# Mutating a nanobody against a SnoaL-like domain-containing protein

Sequence of the target, a SnoaL-like domain-containing protein: MSNLETAKAMIAAYNAQDVDTYVSYMTDDACEANYRGDVVREGKEGTRSGLAAAFARWPQNHAEIKDAQQVGTYVLMREHVTRGPATDGSPLVEPFDVVAVYSFEGDKCSRVEFIR

Starting nanobody, numbered sequentially along its chain: QVQLQESGGGLVQAGGSLRLSCAASGRTIRDFNVGWFRKAPGKEREFVAAIERNLGIKYYADSVKGRFAFSRDNAKNTVYLQMNSLKPEDTAVYYCVASDSKDFDSIYKQKNLYWGQGTQVTVSS

Computed backbone of the complex, before any changes:
Amino acid sequence: MSNLETAKAMIAAYNAQDVDTYVSYMTDDACEANYRGDVVREGKEGTRSGLAAAFARWPQNHAEIKDAQQVGTYVLMREHVTRGPATDGSPLVEPFDVVAVYSFEGDKCSRVEFIR
Amino acid sequence: QVQLQESGGGLVQAGGSLRLSCAASGRTIRDFNVGWFRKAPGKEREFVAAIERNLGIKYYADSVKGRFAFSRDNAKNTVYLQMNSLKPEDTAVYYCVASDSKDFDSIYKQKNLYWGQGTQVTVSS
């Protein structure tokens, strides 16, 4: 699969709340971070546990691909994210657009960075 | 560490609008999740709105959703709450709050809060 196809498969797994399939595309030390901001999830296992918690909290969480582009070993996705109601009664998150940049080492994603 | 000063409160007729400002000093507002709580007489303090620091994602209490709009101006070190279609039940002291916790919902969860002094909003019928 191309890196673009892999990033789309990761988003499909994310939308299916399928943590194991999502992290199967990642390197062991991959992280997810905000661009010039906080680290969101550290490593494959940090991503596994972090996404499992997020999906339990927002079971209707969804990321719609609006645009996708591959440049070298990077895939840039403009995503429209809706989280839906939280199971803990917390306030509804306003839907938002974000650019997610997927970096690849070979056929594995080594980093995801969020830009907004 | 960070000092927050609210302004823009006042008396307004039902259906009217006000814009609250919260100016930060001492530290840059960009480093904080920021939000608003309000306290009405005889009621517990309630969450109104927040903006999270990394992506600027916004959250609103159900009672204000669609009527209130939160914004941030990092260059002025200030956040704003635009309040439209005001109702008498919006009458309260409004507090600007900030949190340097990296938890994106730290304002709603009331984690590590710095509080402003408050500004009175009174909505008459």

All structures and effects described here were predicted by computation, not measured, and real binding may differ.

## Step 1: N54→V

The starting nanobody served as the current lead. Its N54, in CDR2, packed against target N34 and D38 and hydrogen-bonded to D38, including its backbone. After N54→V, the binder was predicted to hold the target far more loosely than the lead did. No reliable bound structure emerged, probably in part because valine's side chain cannot form hydrogen bonds.

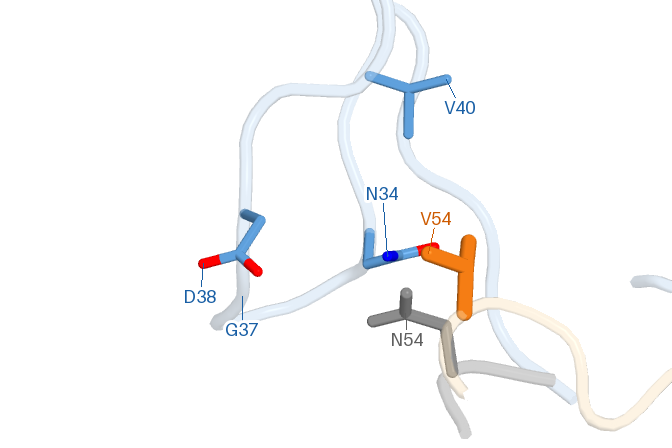
N54→V near target N34, G37 and D38, with the old side chain gray, the new one orange and target residues blue. Here and below, any dashes link polar atoms that lie close in one sampled model; the text goes by what most predictions agree on, which may be fewer bonds.

## Step 2: L55→D

Binder L55, also in CDR2, lay against target N34, F114 and R116, and its backbone hydrogen-bonded to R116. According to the prediction, L55→D made the binder much worse at holding the target. The model found no convincing placement. A short, charged side chain presumably suited the nonpolar face of F114 poorly.

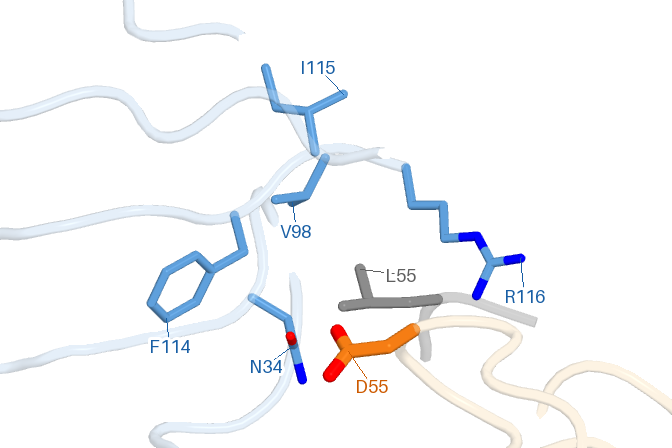
L55→D beside target N34, F114 and R116.

## Step 3: I57→W

In the same loop, binder I57 rested on F96 in a target strand. The modelled interaction of the I57→W variant lost a great deal of strength against the current lead. Its position on the target was uncertain, suggesting that the large indole ring did not fit.

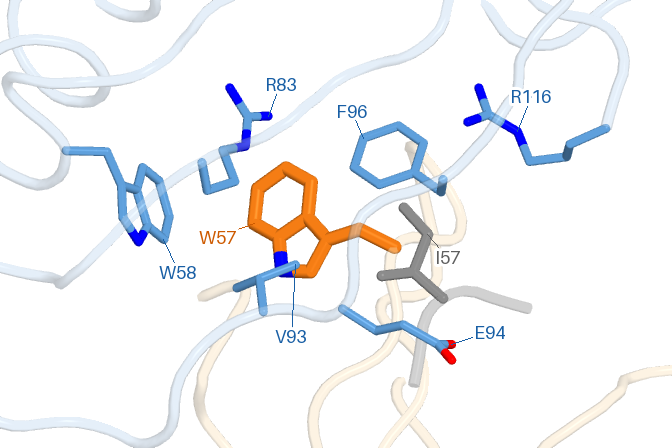
I57→W near target V93, E94 and F96.

## Step 4: L55→M

This mutation replaced the binder leucine touching target N34, F114 and R116. After L55→M, the binder was expected to grip more loosely than the current lead. Methionine kept the F114 and R116 contacts but exchanged N34 for target V98. Hydrophobicity alone seemed insufficient, and leucine's branched shape may have fitted better.

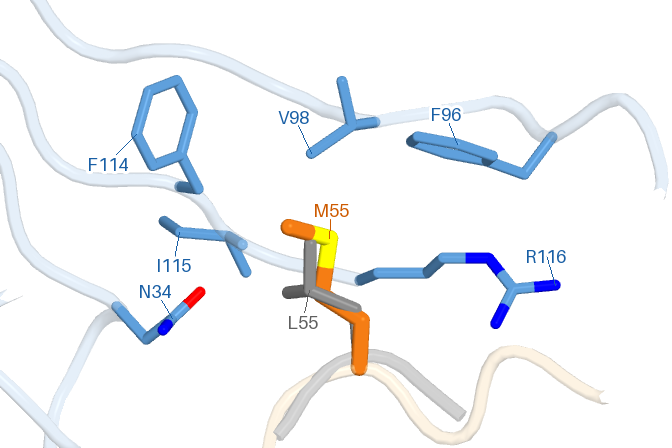
L55→M among target N34, V98, F114 and R116.

## Step 5: I57→R

Binder I57 supplied nonpolar contact with target F96. The prediction was that I57→R left the binder far less able to hold the target. No dependable complex was obtained. Arginine's length and charge were both plausible liabilities at a site that had held a compact hydrocarbon.

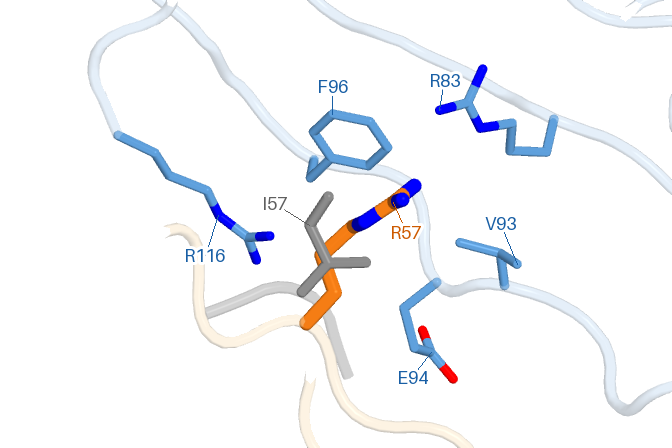
I57→R near target R83, F96 and R116.

## Step 6: L55→Q

Binder L55 contacted both polar N34 and aromatic F114 on the target, along with R116. The L55→Q variant's computed interaction lost strength against the current lead. Glutamine hydrogen-bonded to N34 and stayed on R116, while binder Y60 and D62 reached target L92. However, the F114 contact disappeared, as did binder N54's packing on target D38. The gains apparently did not repay the lost packing.

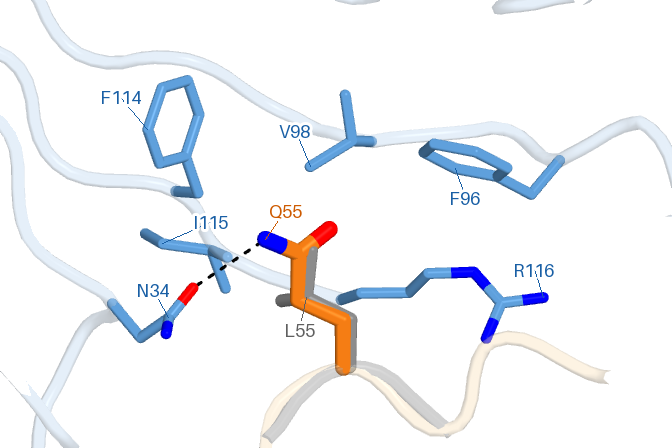
L55→Q beside target N34, F114 and R116.

## Step 7: L55→G

Glycine removed the binder side chain that lay on target N34, F114 and R116. After L55→G, the predicted hold was looser than the current lead's. Glycine only grazed R116. Binder E52 formed a salt bridge with R116 and binder I57 packed against it, but binder N54 lost its hydrogen bond to the target's D38 backbone, and binder G56 its bond to R116. Leucine probably helped position its neighbours as well as filling space.

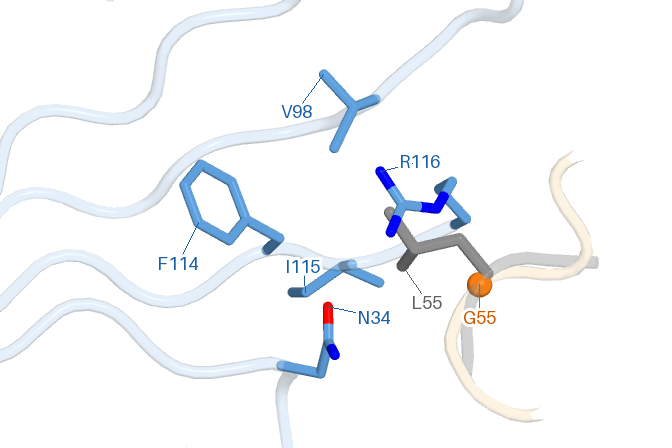
L55→G near target N34, F114 and R116.

## Step 8: K58→R

Binder K58, in CDR2, packed against target E94, and their backbones shared a hydrogen bond. According to the prediction, K58→R made the binder better at holding the target. Arginine kept these contacts and added a salt bridge to E94. Its broad guanidinium group likely paired with the carboxylate well enough to outweigh the like charge of nearby target R116. This variant became the current lead.

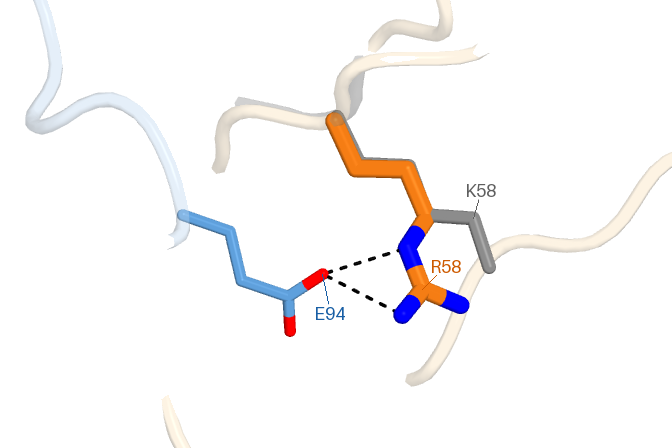
K58→R beside target E94.

## Step 9: Y59→F

In the current lead, binder Y59 of CDR2 leaned on target P91. The Y59→F variant's interaction roughly kept the lead's predicted strength. Phenylalanine lay on target V93 instead, binder Y60 engaged target L92 and E94, and binder D62 touched L92. The hydroxyl appeared dispensable, but with no advantage to the mutation, tyrosine stayed.

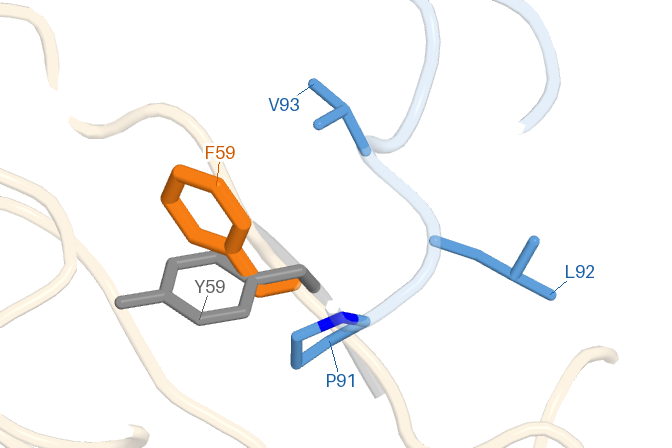
Y59→F alongside target P91, L92 and V93.

## Step 10: I57→A

This mutation shortened the binder side chain resting on target F96. After I57→A, the binder was predicted to hold on far more loosely than the current lead. Alanine still touched F96, but the loop's contacts shifted. Binder N54 gave up its hydrogen bonds to target D38 and its packing on target N34, bonding instead to N34 and target R116, which binder R53 also engaged. Isoleucine thus seemed to supply the right bulk to seat CDR2.

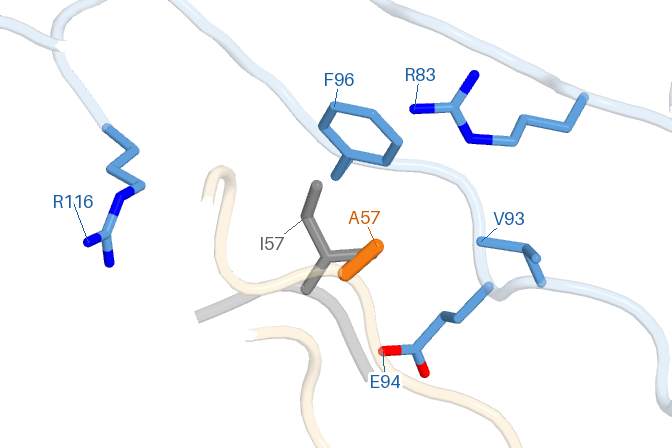
I57→A near target F96 and R116.

## Step 11: R58→I

Binder R58 met target E94 through packing, a backbone hydrogen bond and a salt bridge. In the prediction, R58→I made the binder much worse at holding the target. No trustworthy arrangement was found. Isoleucine had no charge to offer E94, and its branching near the backbone may have disturbed the pairing of the chains.

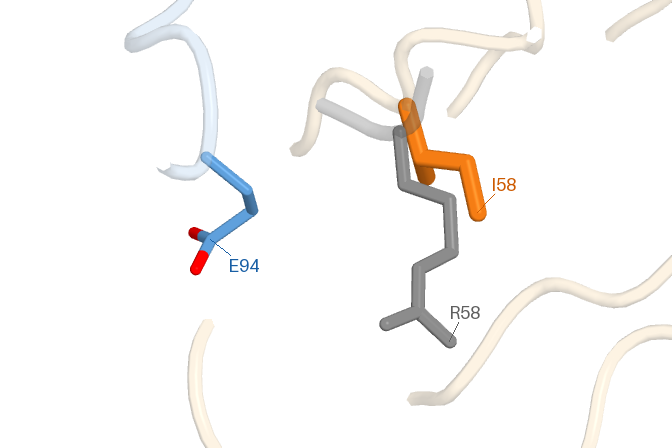
R58→I beside target E94.

## Step 12: D105→E

Binder D105, in CDR3, formed a salt bridge with R57 on a target helix. The D105→E variant's modelled interaction gained strength over the current lead, and the mutation was carried forward. Glutamate kept the bridge and also packed against R57, although it approached the like charge of target D88. Binder K109 no longer sat close to R57, so longer reach and reduced repulsion may both have helped. Binder Y60 and D62 also gained the contacts seen in step 9, where they had brought no net benefit.

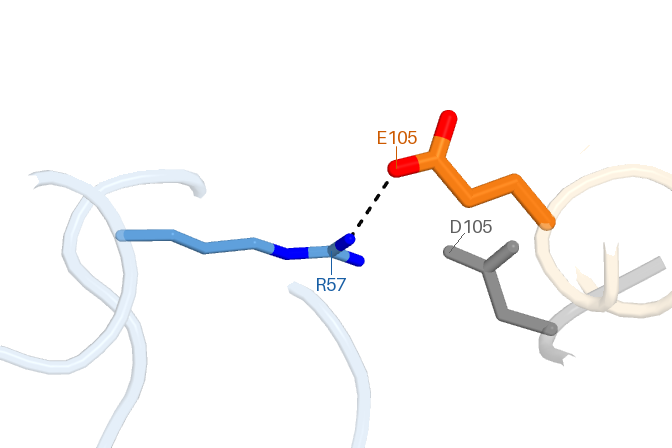
D105→E beside target R57.

## Step 13: I107→V

Binder I107, in CDR3, had no lasting contact with the target. After I107→V, the binder was expected to hold on about as tightly as the current lead. Valine made no lasting contact either, which probably explained why removing one carbon mattered so little. Isoleucine was retained.

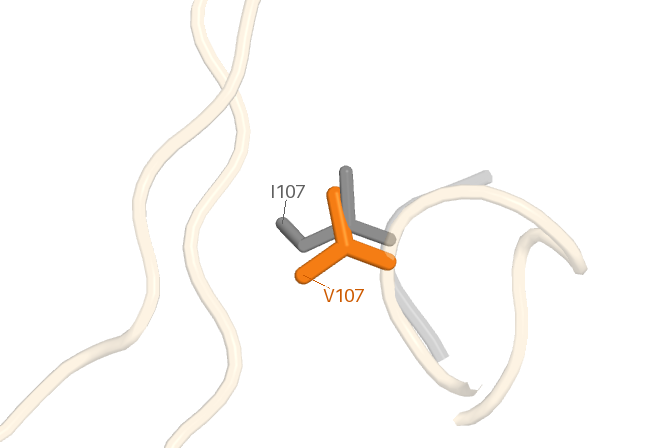
I107→V, with no target residue close enough to be drawn.

## Step 14: I57→F

Here an aromatic ring replaced the binder isoleucine lying on target F96. According to the prediction, I57→F made the binder far worse at holding the target. The model could not place it with confidence. Although aromatic rings often stack well, the results with tryptophan, arginine, alanine and now phenylalanine suggested a site with narrow requirements for size and shape.

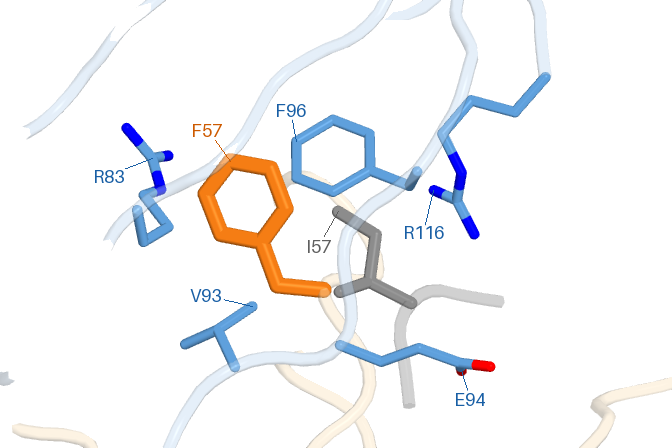
I57→F near target V93, E94 and F96.

## Step 15: R58→Y

Binder R58 still paired with target E94 through both backbone and side chain. The R58→Y variant's computed interaction lost much strength against the current lead, and no reliable complex emerged. Like isoleucine, tyrosine lacked the positive charge and flexibility shared by lysine and arginine, which this site appeared to need.

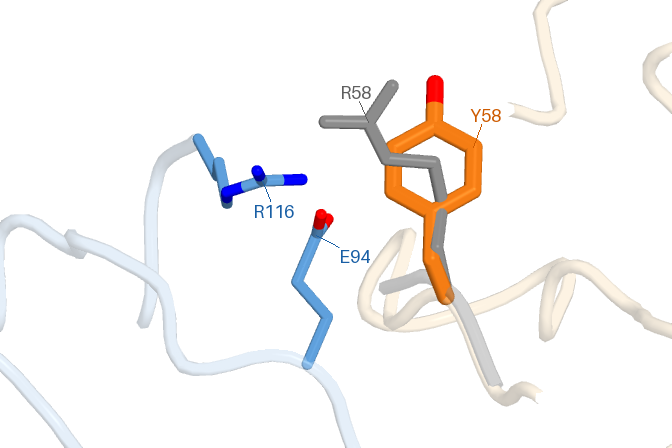
R58→Y laid onto the earlier design's pose, near target E94 and R116.

## Step 16: F104→V

Binder F104, in CDR3, had touched target W58 in the starting design but made no consistent contact in the current lead. After F104→V, the binder was predicted to hold the target more tightly, and this variant became the lead. Valine made no consistent contact either, and binder E105 lost its packing on target R57 while keeping the salt bridge. The contacts did not explain the gain.

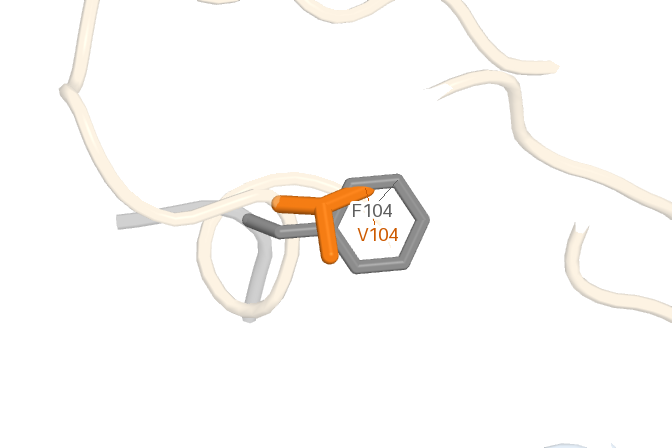
F104→V, with no target residue close enough to be drawn.

## Step 17: N54→I

Binder N54 packed on target N34 and D38 and hydrogen-bonded to the latter. The prediction showed N54→I making the binder worse at holding the target. Isoleucine touched N34 but lost all contact with D38. Together with valine in step 1, this suggested that a hydrophobic side chain could not replace the amide's hydrogen bonds.

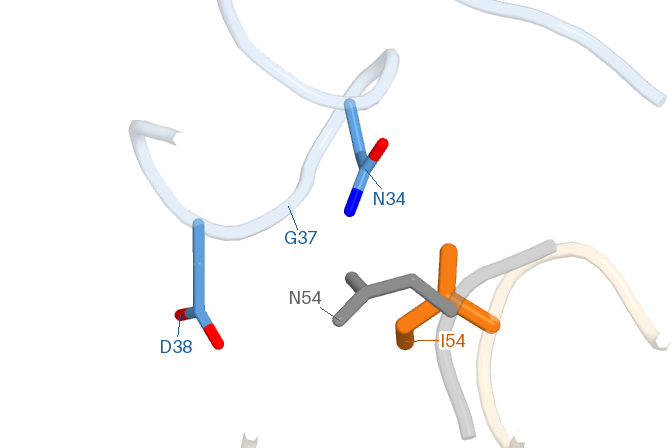
N54→I near target N34, G37 and D38.

## Step 18: K102→S

Binder K102, in CDR3, lay against target D38. The K102→S variant's modelled interaction kept about the strength of the current lead. Serine also touched D38. Lysine had formed no salt bridge there, so its charge probably contributed little. The lead was left unchanged.

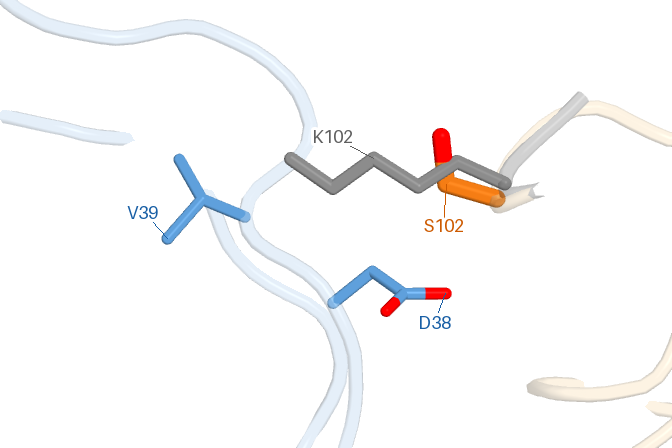
K102→S near target D38 and V39.

## The final design and the target's preferences

The best design overall came from step 16 and carried K58→R, D105→E and F104→V. It was predicted to bind far better than the starting nanobody, with a confidently modelled interface.

Final sequence: QVQLQESGGGLVQAGGSLRLSCAASGRTIRDFNVGWFRKAPGKEREFVAAIERNLGIRYYADSVKGRFAFSRDNAKNTVYLQMNSLKPEDTAVYYCVASDSKDVESIYKQKNLYWGQGTQVTVSS

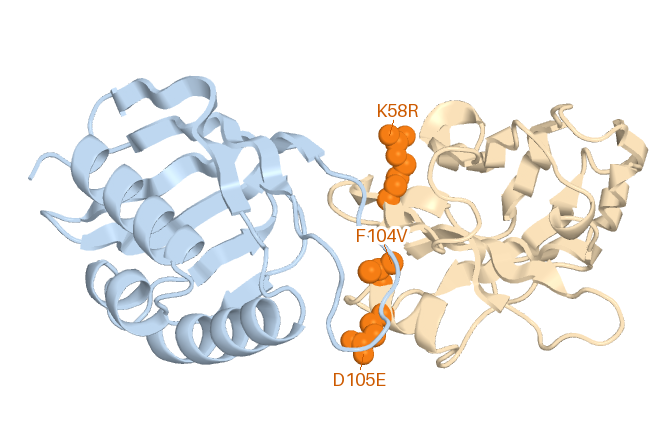
The final complex, with the target pale blue, the binder pale orange and the side chains that differ from the start as orange spheres.

The predictions favored an interface built on CDR2. They preferred asparagine at binder position 54 to hydrogen-bond with target D38, leucine at 55 to cover target N34, F114 and R116, and isoleucine at 57 to fit against target F96. Position 58 needed a long, positive side chain facing target E94, with arginine ahead of lysine.

In CDR3, they favored glutamate over aspartate at 105, opposite target R57, and valine over phenylalanine at 104, for reasons that remained unclear. Binder positions 59, 102 and 107 tolerated the mutations tried. Other contacts were present but untested, including binder R53's salt bridge to target D38 and the packing of binder F47 and Y108 on target P91.

The predictions argued against hydrophobic replacements at 54, a polar, unbranched or absent side chain at 55, larger or smaller residues at 57, and loss of the positive charge at 58.